# Designing a minibinder for a Chlorella PUB domain protein

Charged side chains are comfortable in water, so a binder that covers them must offer something in return. How can it do so where charges and hydrophobic groups lie side by side? That is the problem at this largely helical site on a PUB domain-containing protein from Chlorella desiccata.

The target sequence: MDEVHKKWAEVELPTASGKNTEDQAKIAAARKQIIKVVNWDLNDDKHRKSPQIKDTVTYLRRILENIRDNPTEKKYRKIRITNATFGKHVRDAPGGEAFLIQAGWHAAVVDHERYFIFESQPDTLQWSIFEEACKELAKLDTVLDAKLGRNSGDKKAEIEKRREAARIAIEEDKELRHARFKYTDS

The starting minibinder, 89 residues long: MAPSSPSSRRKRRRLRRLIERALRAFREARDSEEAQRRFRRAARRLARALAENPEVVDEEMEDHLADLFLAYRSFGTDDEVARVFRRFV

All structures and binding effects here are model predictions, and experiments might show otherwise. Every replacement is in the binder, and each mutant is compared with the parent sequence, the best design up to that point.

## Aspartate 67 to methionine

Asp67 hydrogen-bonds to the target's Asn43 and pairs with its Lys147, but lies near its like-charged Asp45. Would uncharged methionine do better?

Result: A large predicted loss, and the parent stays. No reliable binding arrangement emerges, suggesting that the polar partnerships outweigh any repulsion.

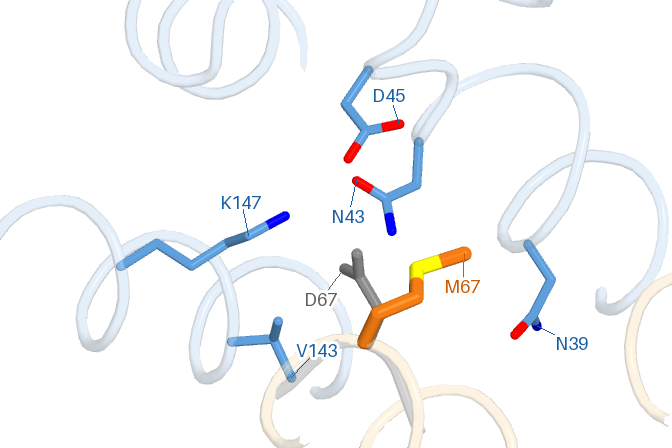
Aspartate 67 to methionine near Asn43, Asp45 and Lys147, with the old side chain gray, the new one orange and target residues blue. Here and below, any dashes link polar atoms that lie close in one sampled model; the text counts only contacts that most of the models share.

## Phenylalanine 26 to lysine, phenylalanine 85 to leucine

Phe26 rests against the target's Asn39 and Trp40, while Phe85 has no lasting target contact. What happens when both rings go?

Result: The mutant comes out ahead in the prediction and becomes the parent. Lys26 still lies against Trp40, hydrogen-bonds to it through backbone, and bonds to the backbone of Asn39. Leu85 stays out of contact. Lysine's hydrocarbon stem and polar tip plausibly suit this patch, but neither replacement can be credited alone.

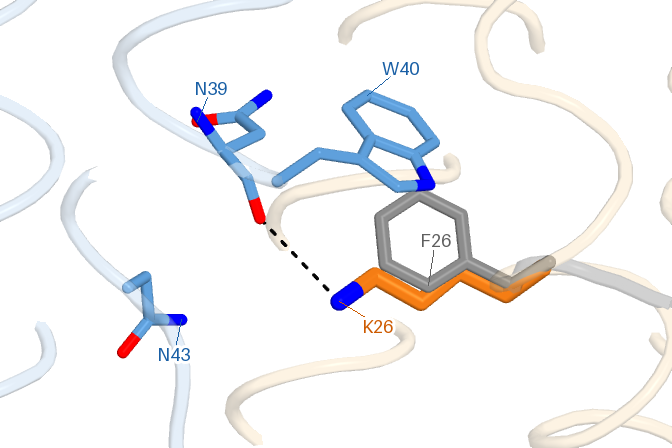
Phenylalanine 26 to lysine beside target Asn39, Trp40 and Asn43.

## Alanine 29 to serine

Ala29, in the first helix, only grazes the target's Trp40. What does adding a hydroxyl do?

Result: It is predicted to be beneficial, and Ser29 joins the parent. Serine's own contact is just as faint and does not explain the gain. Elsewhere, binder Arg27 engages target Asp45 and Lys46, while binder Ser74 loses target Ile35 and Asn39.

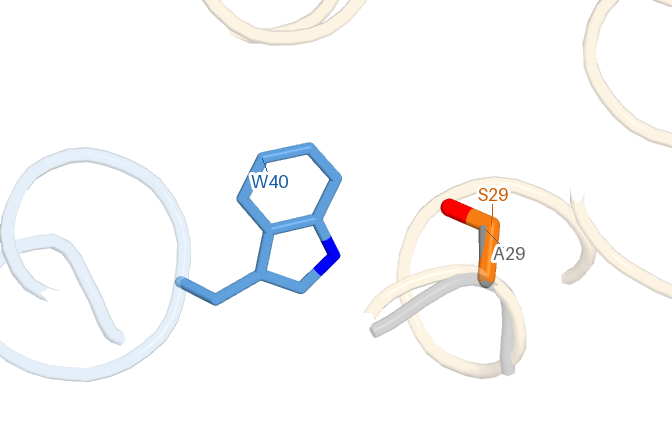
Alanine 29 to serine near target Trp40.

## Aspartate 63 to valine

Asp63, in the third helix, lies against the target's Lys147 and forms a salt bridge with its Arg150. How does hydrophobic valine fare?

Result: It underperforms badly in silico and is dropped. Val63 still touches Lys147, but the binder shifts, and both this position and binder Glu62 lose their bridges to Arg150. Packing apparently cannot replace the charge pairing.

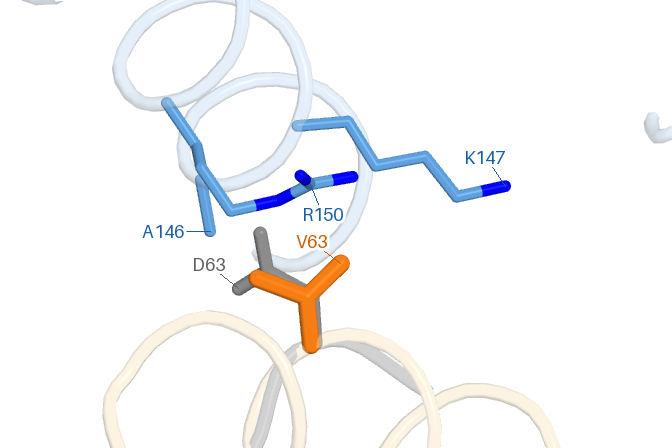
Aspartate 63 to valine beside target Lys147 and Arg150.

## Serine 29 to valine

Ser29 only brushes the target's Trp40. What would a branched, nonpolar side chain do here?

Result: Valine is expected to hurt greatly, so serine stays. The model finds no convincing placement for the binder. Valine may disturb the local structure, though no contacts are available to show this.

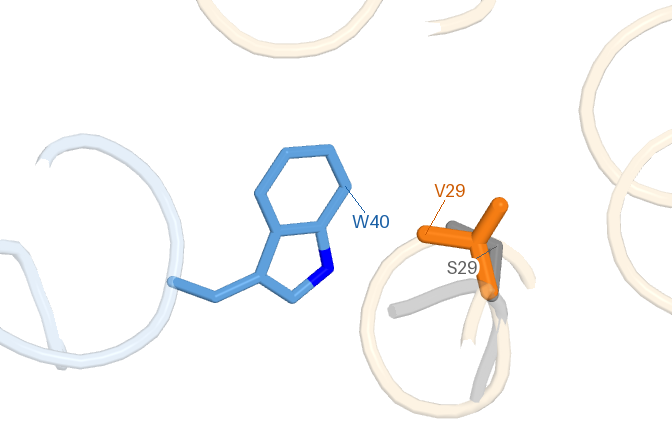
Serine 29 to valine near target Trp40.

## Alanine 71 to tyrosine

Ala71 sits against the target's Trp40. Is an aromatic ring a better neighbor for tryptophan than a methyl group?

Result: The mutant comes out far behind in the prediction and is discarded. Tyr71 touches Asn39 and Trp40, but the binder moves and its Arg27 loses target Asp45 and Lys46. The ring probably needs more room than is available.

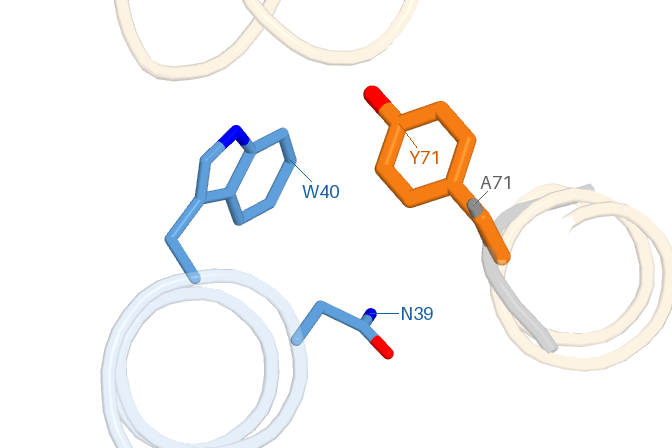
Alanine 71 to tyrosine beside target Asn39 and Trp40.

## Leucine 70 to glycine

Leu70 nestles against the target's Leu140 and Val143 and makes a backbone hydrogen bond with its Asn39. What follows if the side chain is removed?

Result: Glycine is predicted to be strongly deleterious, and leucine remains. Gly70 scarcely reaches Asn39 and leaves the hydrophobic pair uncovered. Lost packing is the likely cause, perhaps worsened by glycine's tendency to loosen helices.

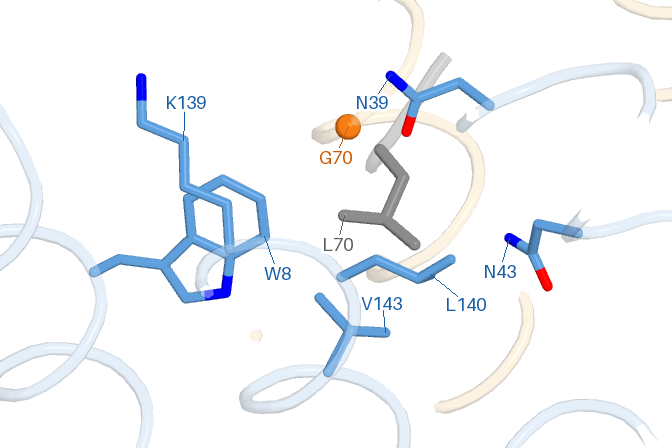
Leucine 70 to glycine among target Trp8, Asn39, Leu140 and Val143.

## Glutamate 62 to alanine

Glu62 leans on the target's Arg150 and forms a salt bridge with it. What does trimming it to alanine do?

Result: This is expected to help, and Ala62 enters the parent. The binder resettles, with Ala62 touching Arg150 and bonding to it through backbone. Binder Lys26, Ala66 and Ser74 gain contacts with target Asp45, Lys147 and Asn39, respectively, while binder Arg73 loses its bridge to target Glu136. With Asp63 available to pair with Arg150, a small residue may allow a better overall fit.

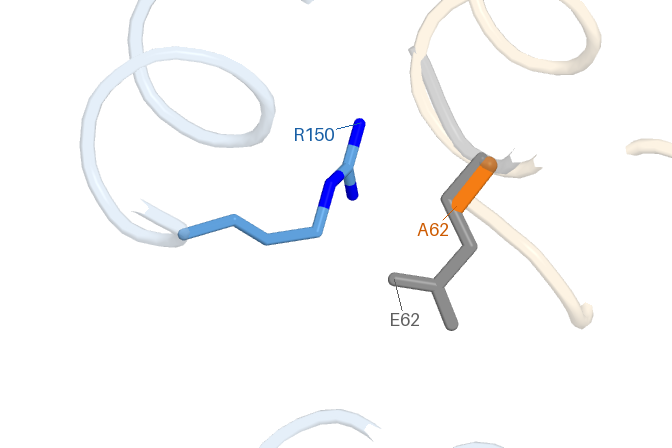
Glutamate 62 to alanine beside target Arg150.

## Arginine 48 to valine, proline 54 to glutamate

Arg48, in the second helix, lies on the target's Phe181 and hydrogen-bonds to its backbone. Pro54, in a loop, touches target Arg167 and Ile170. How do valine and glutamate compare?

Result: The pair is a predicted loss and is not kept. Neither new residue holds a target contact, and the binder shifts. Losing these attachments probably matters, although their shares cannot be separated.

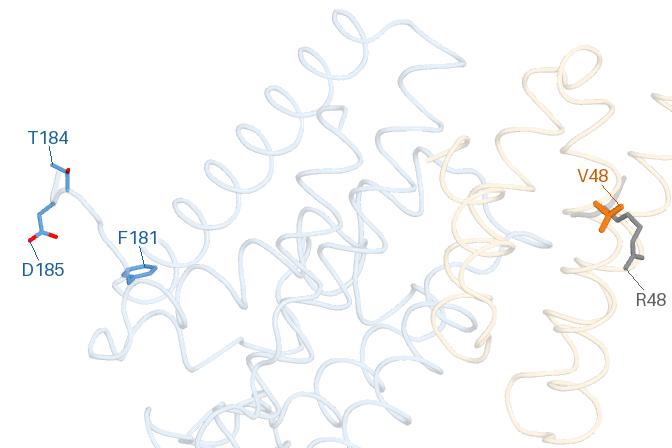
Arginine 48 to valine near target Phe181, Thr184 and Asp185.

## Leucine 70 to tyrosine

Leu70 now touches the target's Trp8, Asn39 and Leu140. What about a larger side chain that can also hydrogen-bond?

Result: Tyrosine falls far behind in the prediction, so leucine stays. Tyr70 bonds to target Glu136 and meets Val38, Asn39 and Lys139, but leaves Trp8 and Leu140. The binder shifts, losing polar links to target Asp45, Arg150 and Arg163. Taken with glycine, this suggests a space suited to a medium-sized hydrophobic group.

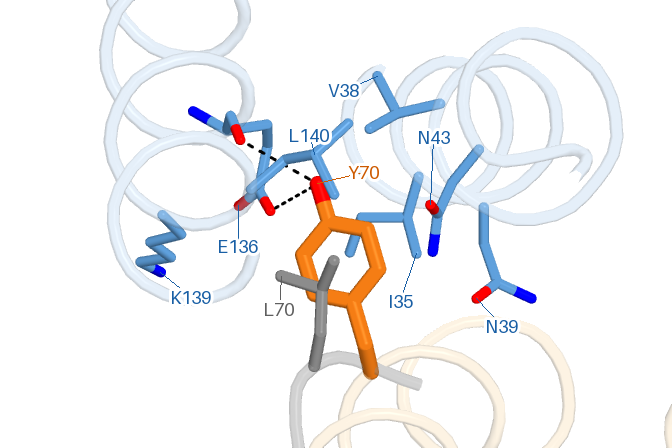
Leucine 70 to tyrosine among target Val38, Asn39, Glu136, Lys139 and Leu140.

## Aspartate 58 to serine

Asp58, in a loop, makes only glancing contact with the target's Arg163. Does serine serve as well?

Result: It underperforms in silico, and the parent is unchanged. Ser58 has no persistent target contact, and binder Ala66 and Arg86 lose target Lys147 and His5. Aspartate may supply a longer-range attraction to Arg163.

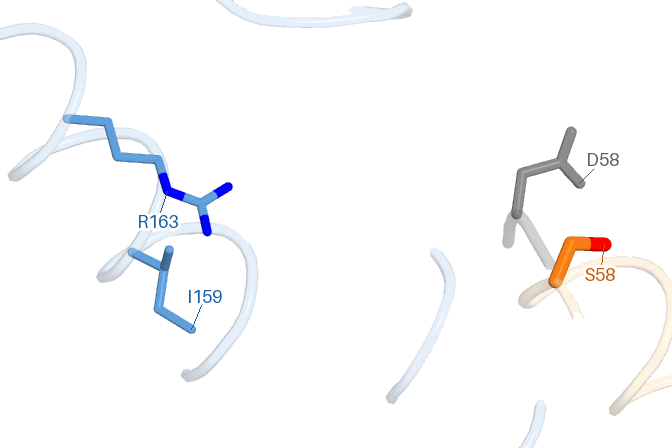
Aspartate 58 to serine near target Ile159 and Arg163.

## Serine 29 to alanine

Ser29 still just skims the target's Trp40. What does restoring alanine do in the present parent?

Result: A large loss is predicted, and serine is retained. Ala29 touches Trp40 just as lightly, while binder Arg27 loses target Lys46. Serine may help position its neighbors, but its direct contacts leave the preference unexplained.

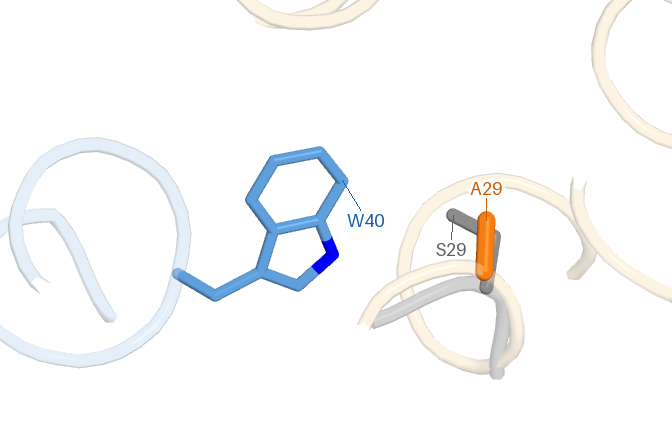
Serine 29 to alanine near target Trp40.

## Arginine 27 to phenylalanine

Arg27 pairs with the target's Asp45 and rests against its Lys46. How does an aromatic ring perform here?

Result: Phenylalanine is expected to hurt severely and is set aside. Phe27 keeps the Lys46 contact but cannot form the salt bridge, which points to the positive charge as the useful feature.

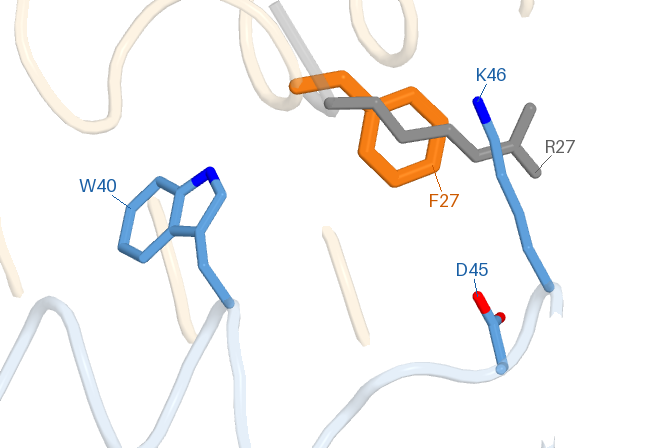
Arginine 27 to phenylalanine beside target Trp40, Asp45 and Lys46.

## Arginine 44 to methionine

Arg44 lies against the target's Phe181. Is long, nonpolar methionine a better partner for that ring?

Result: The mutant comes out behind in the prediction, so arginine remains. Met44 makes no stable target contact. The binder shifts, its Ala51 meeting Phe181 and its Lys26 losing target Asp45. Arginine's reach, or its cation's attraction to the ring, may be what counts.

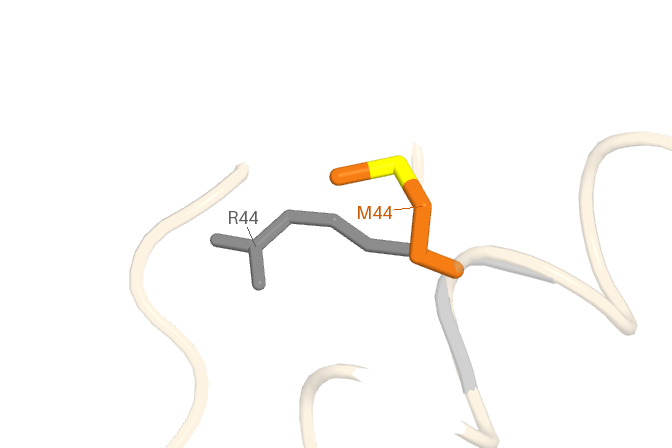
Arginine 44 to methionine, with no target residue near enough to draw.

## Aspartate 63 to arginine

Asp63 still touches the target's Lys147 and pairs with its Arg150. What does reversing the charge do?

Result: The reversal is predicted to be highly deleterious and is not adopted. Arg63 touches Lys147, but the salt bridge disappears, as does binder Ala62's backbone bond to Arg150. As with valine, the missing acid is the likely cause.

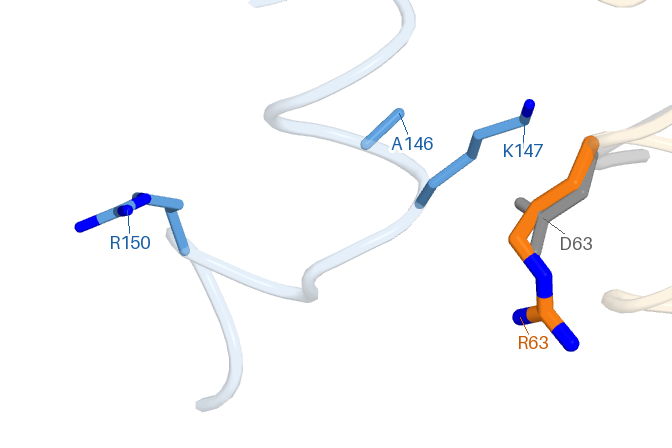
Aspartate 63 to arginine beside target Lys147 and Arg150.

## Lysine 26 to glutamine

Lys26 lies on the target's Trp40, makes backbone-mediated hydrogen bonds with it and Asn39, and pairs with target Asp45. How does polar, uncharged glutamine compare?

Result: It brings a large predicted loss, and lysine stays. Gln26 only brushes Asn39 and Trp40, and neither it nor binder Arg27 pairs with Asp45. Lysine's length and charge probably both contribute.

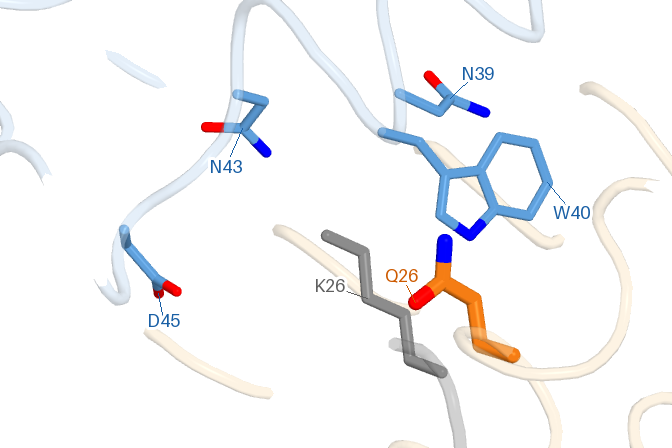
Lysine 26 to glutamine beside target Asn39, Trp40 and Asp45.

## Glutamate 80 to arginine

Glu80, in the fourth helix, lightly touches the target's Leu176 and Arg180. What would longer, positive arginine do?

Result: It is expected to hurt, and glutamate is kept. Arg80 reaches target Arg177 but brings its charge close to both Arg177 and Arg180. Repulsion is a plausible cause, and binder Lys26 and Arg27 also lose their bridges to target Asp45.

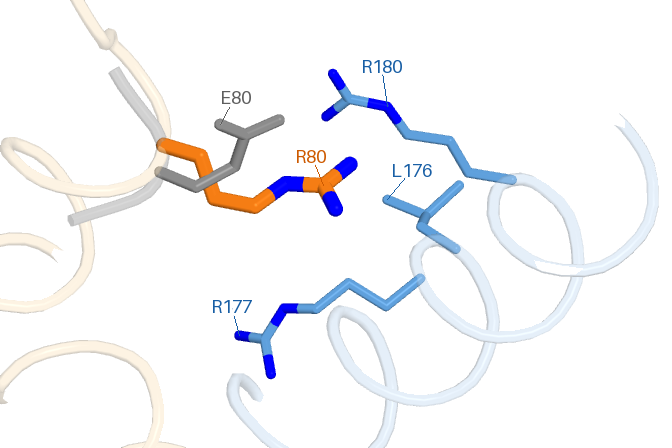
Glutamate 80 to arginine near target Leu176, Arg177 and Arg180.

## The resulting design

The best design carries phenylalanine 26 to lysine, alanine 29 to serine, glutamate 62 to alanine and phenylalanine 85 to leucine. It far outperforms the start in silico, with a confidently predicted interface.

Its sequence: MAPSSPSSRRKRRRLRRLIERALRAKRESRDSEEAQRRFRRAARRLARALAENPEVVDEEMADHLADLFLAYRSFGTDDEVARVLRRFV

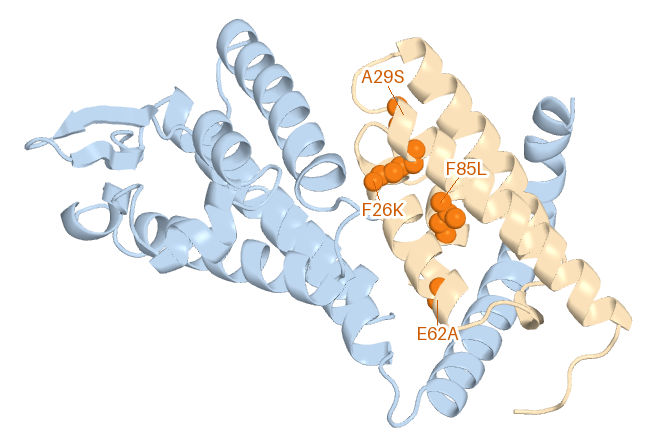
The final complex, with the target pale blue, the binder pale orange and side chains that differ from the start as orange spheres.

## What this target wants from a binder

The predictions favor charges matched to their surroundings. Binder Lys26 and Arg27 offer long, positive side chains to target Asp45, while binder Asp63 and Asp67 offer acids to target Arg150 and Lys147. Acids are also preferred at binder positions 58 and 80, near target arginines.

Size matters around the target's Trp8, Asn39, Trp40 and Leu140, where the predictions favor leucine at binder position 70 and alanine at 71. They also favor alanine at 62 and, for unclear reasons, serine at 29. Binder Arg44 beside target Phe181 is worth keeping, as are Arg48 and Pro54, tested only together.

In these models, the things to avoid are tyrosine at 70 or 71, an emptied position 70, the loss of charge at 26, 27, 63 or 67, and arginine facing the target's own arginines at 63 or 80.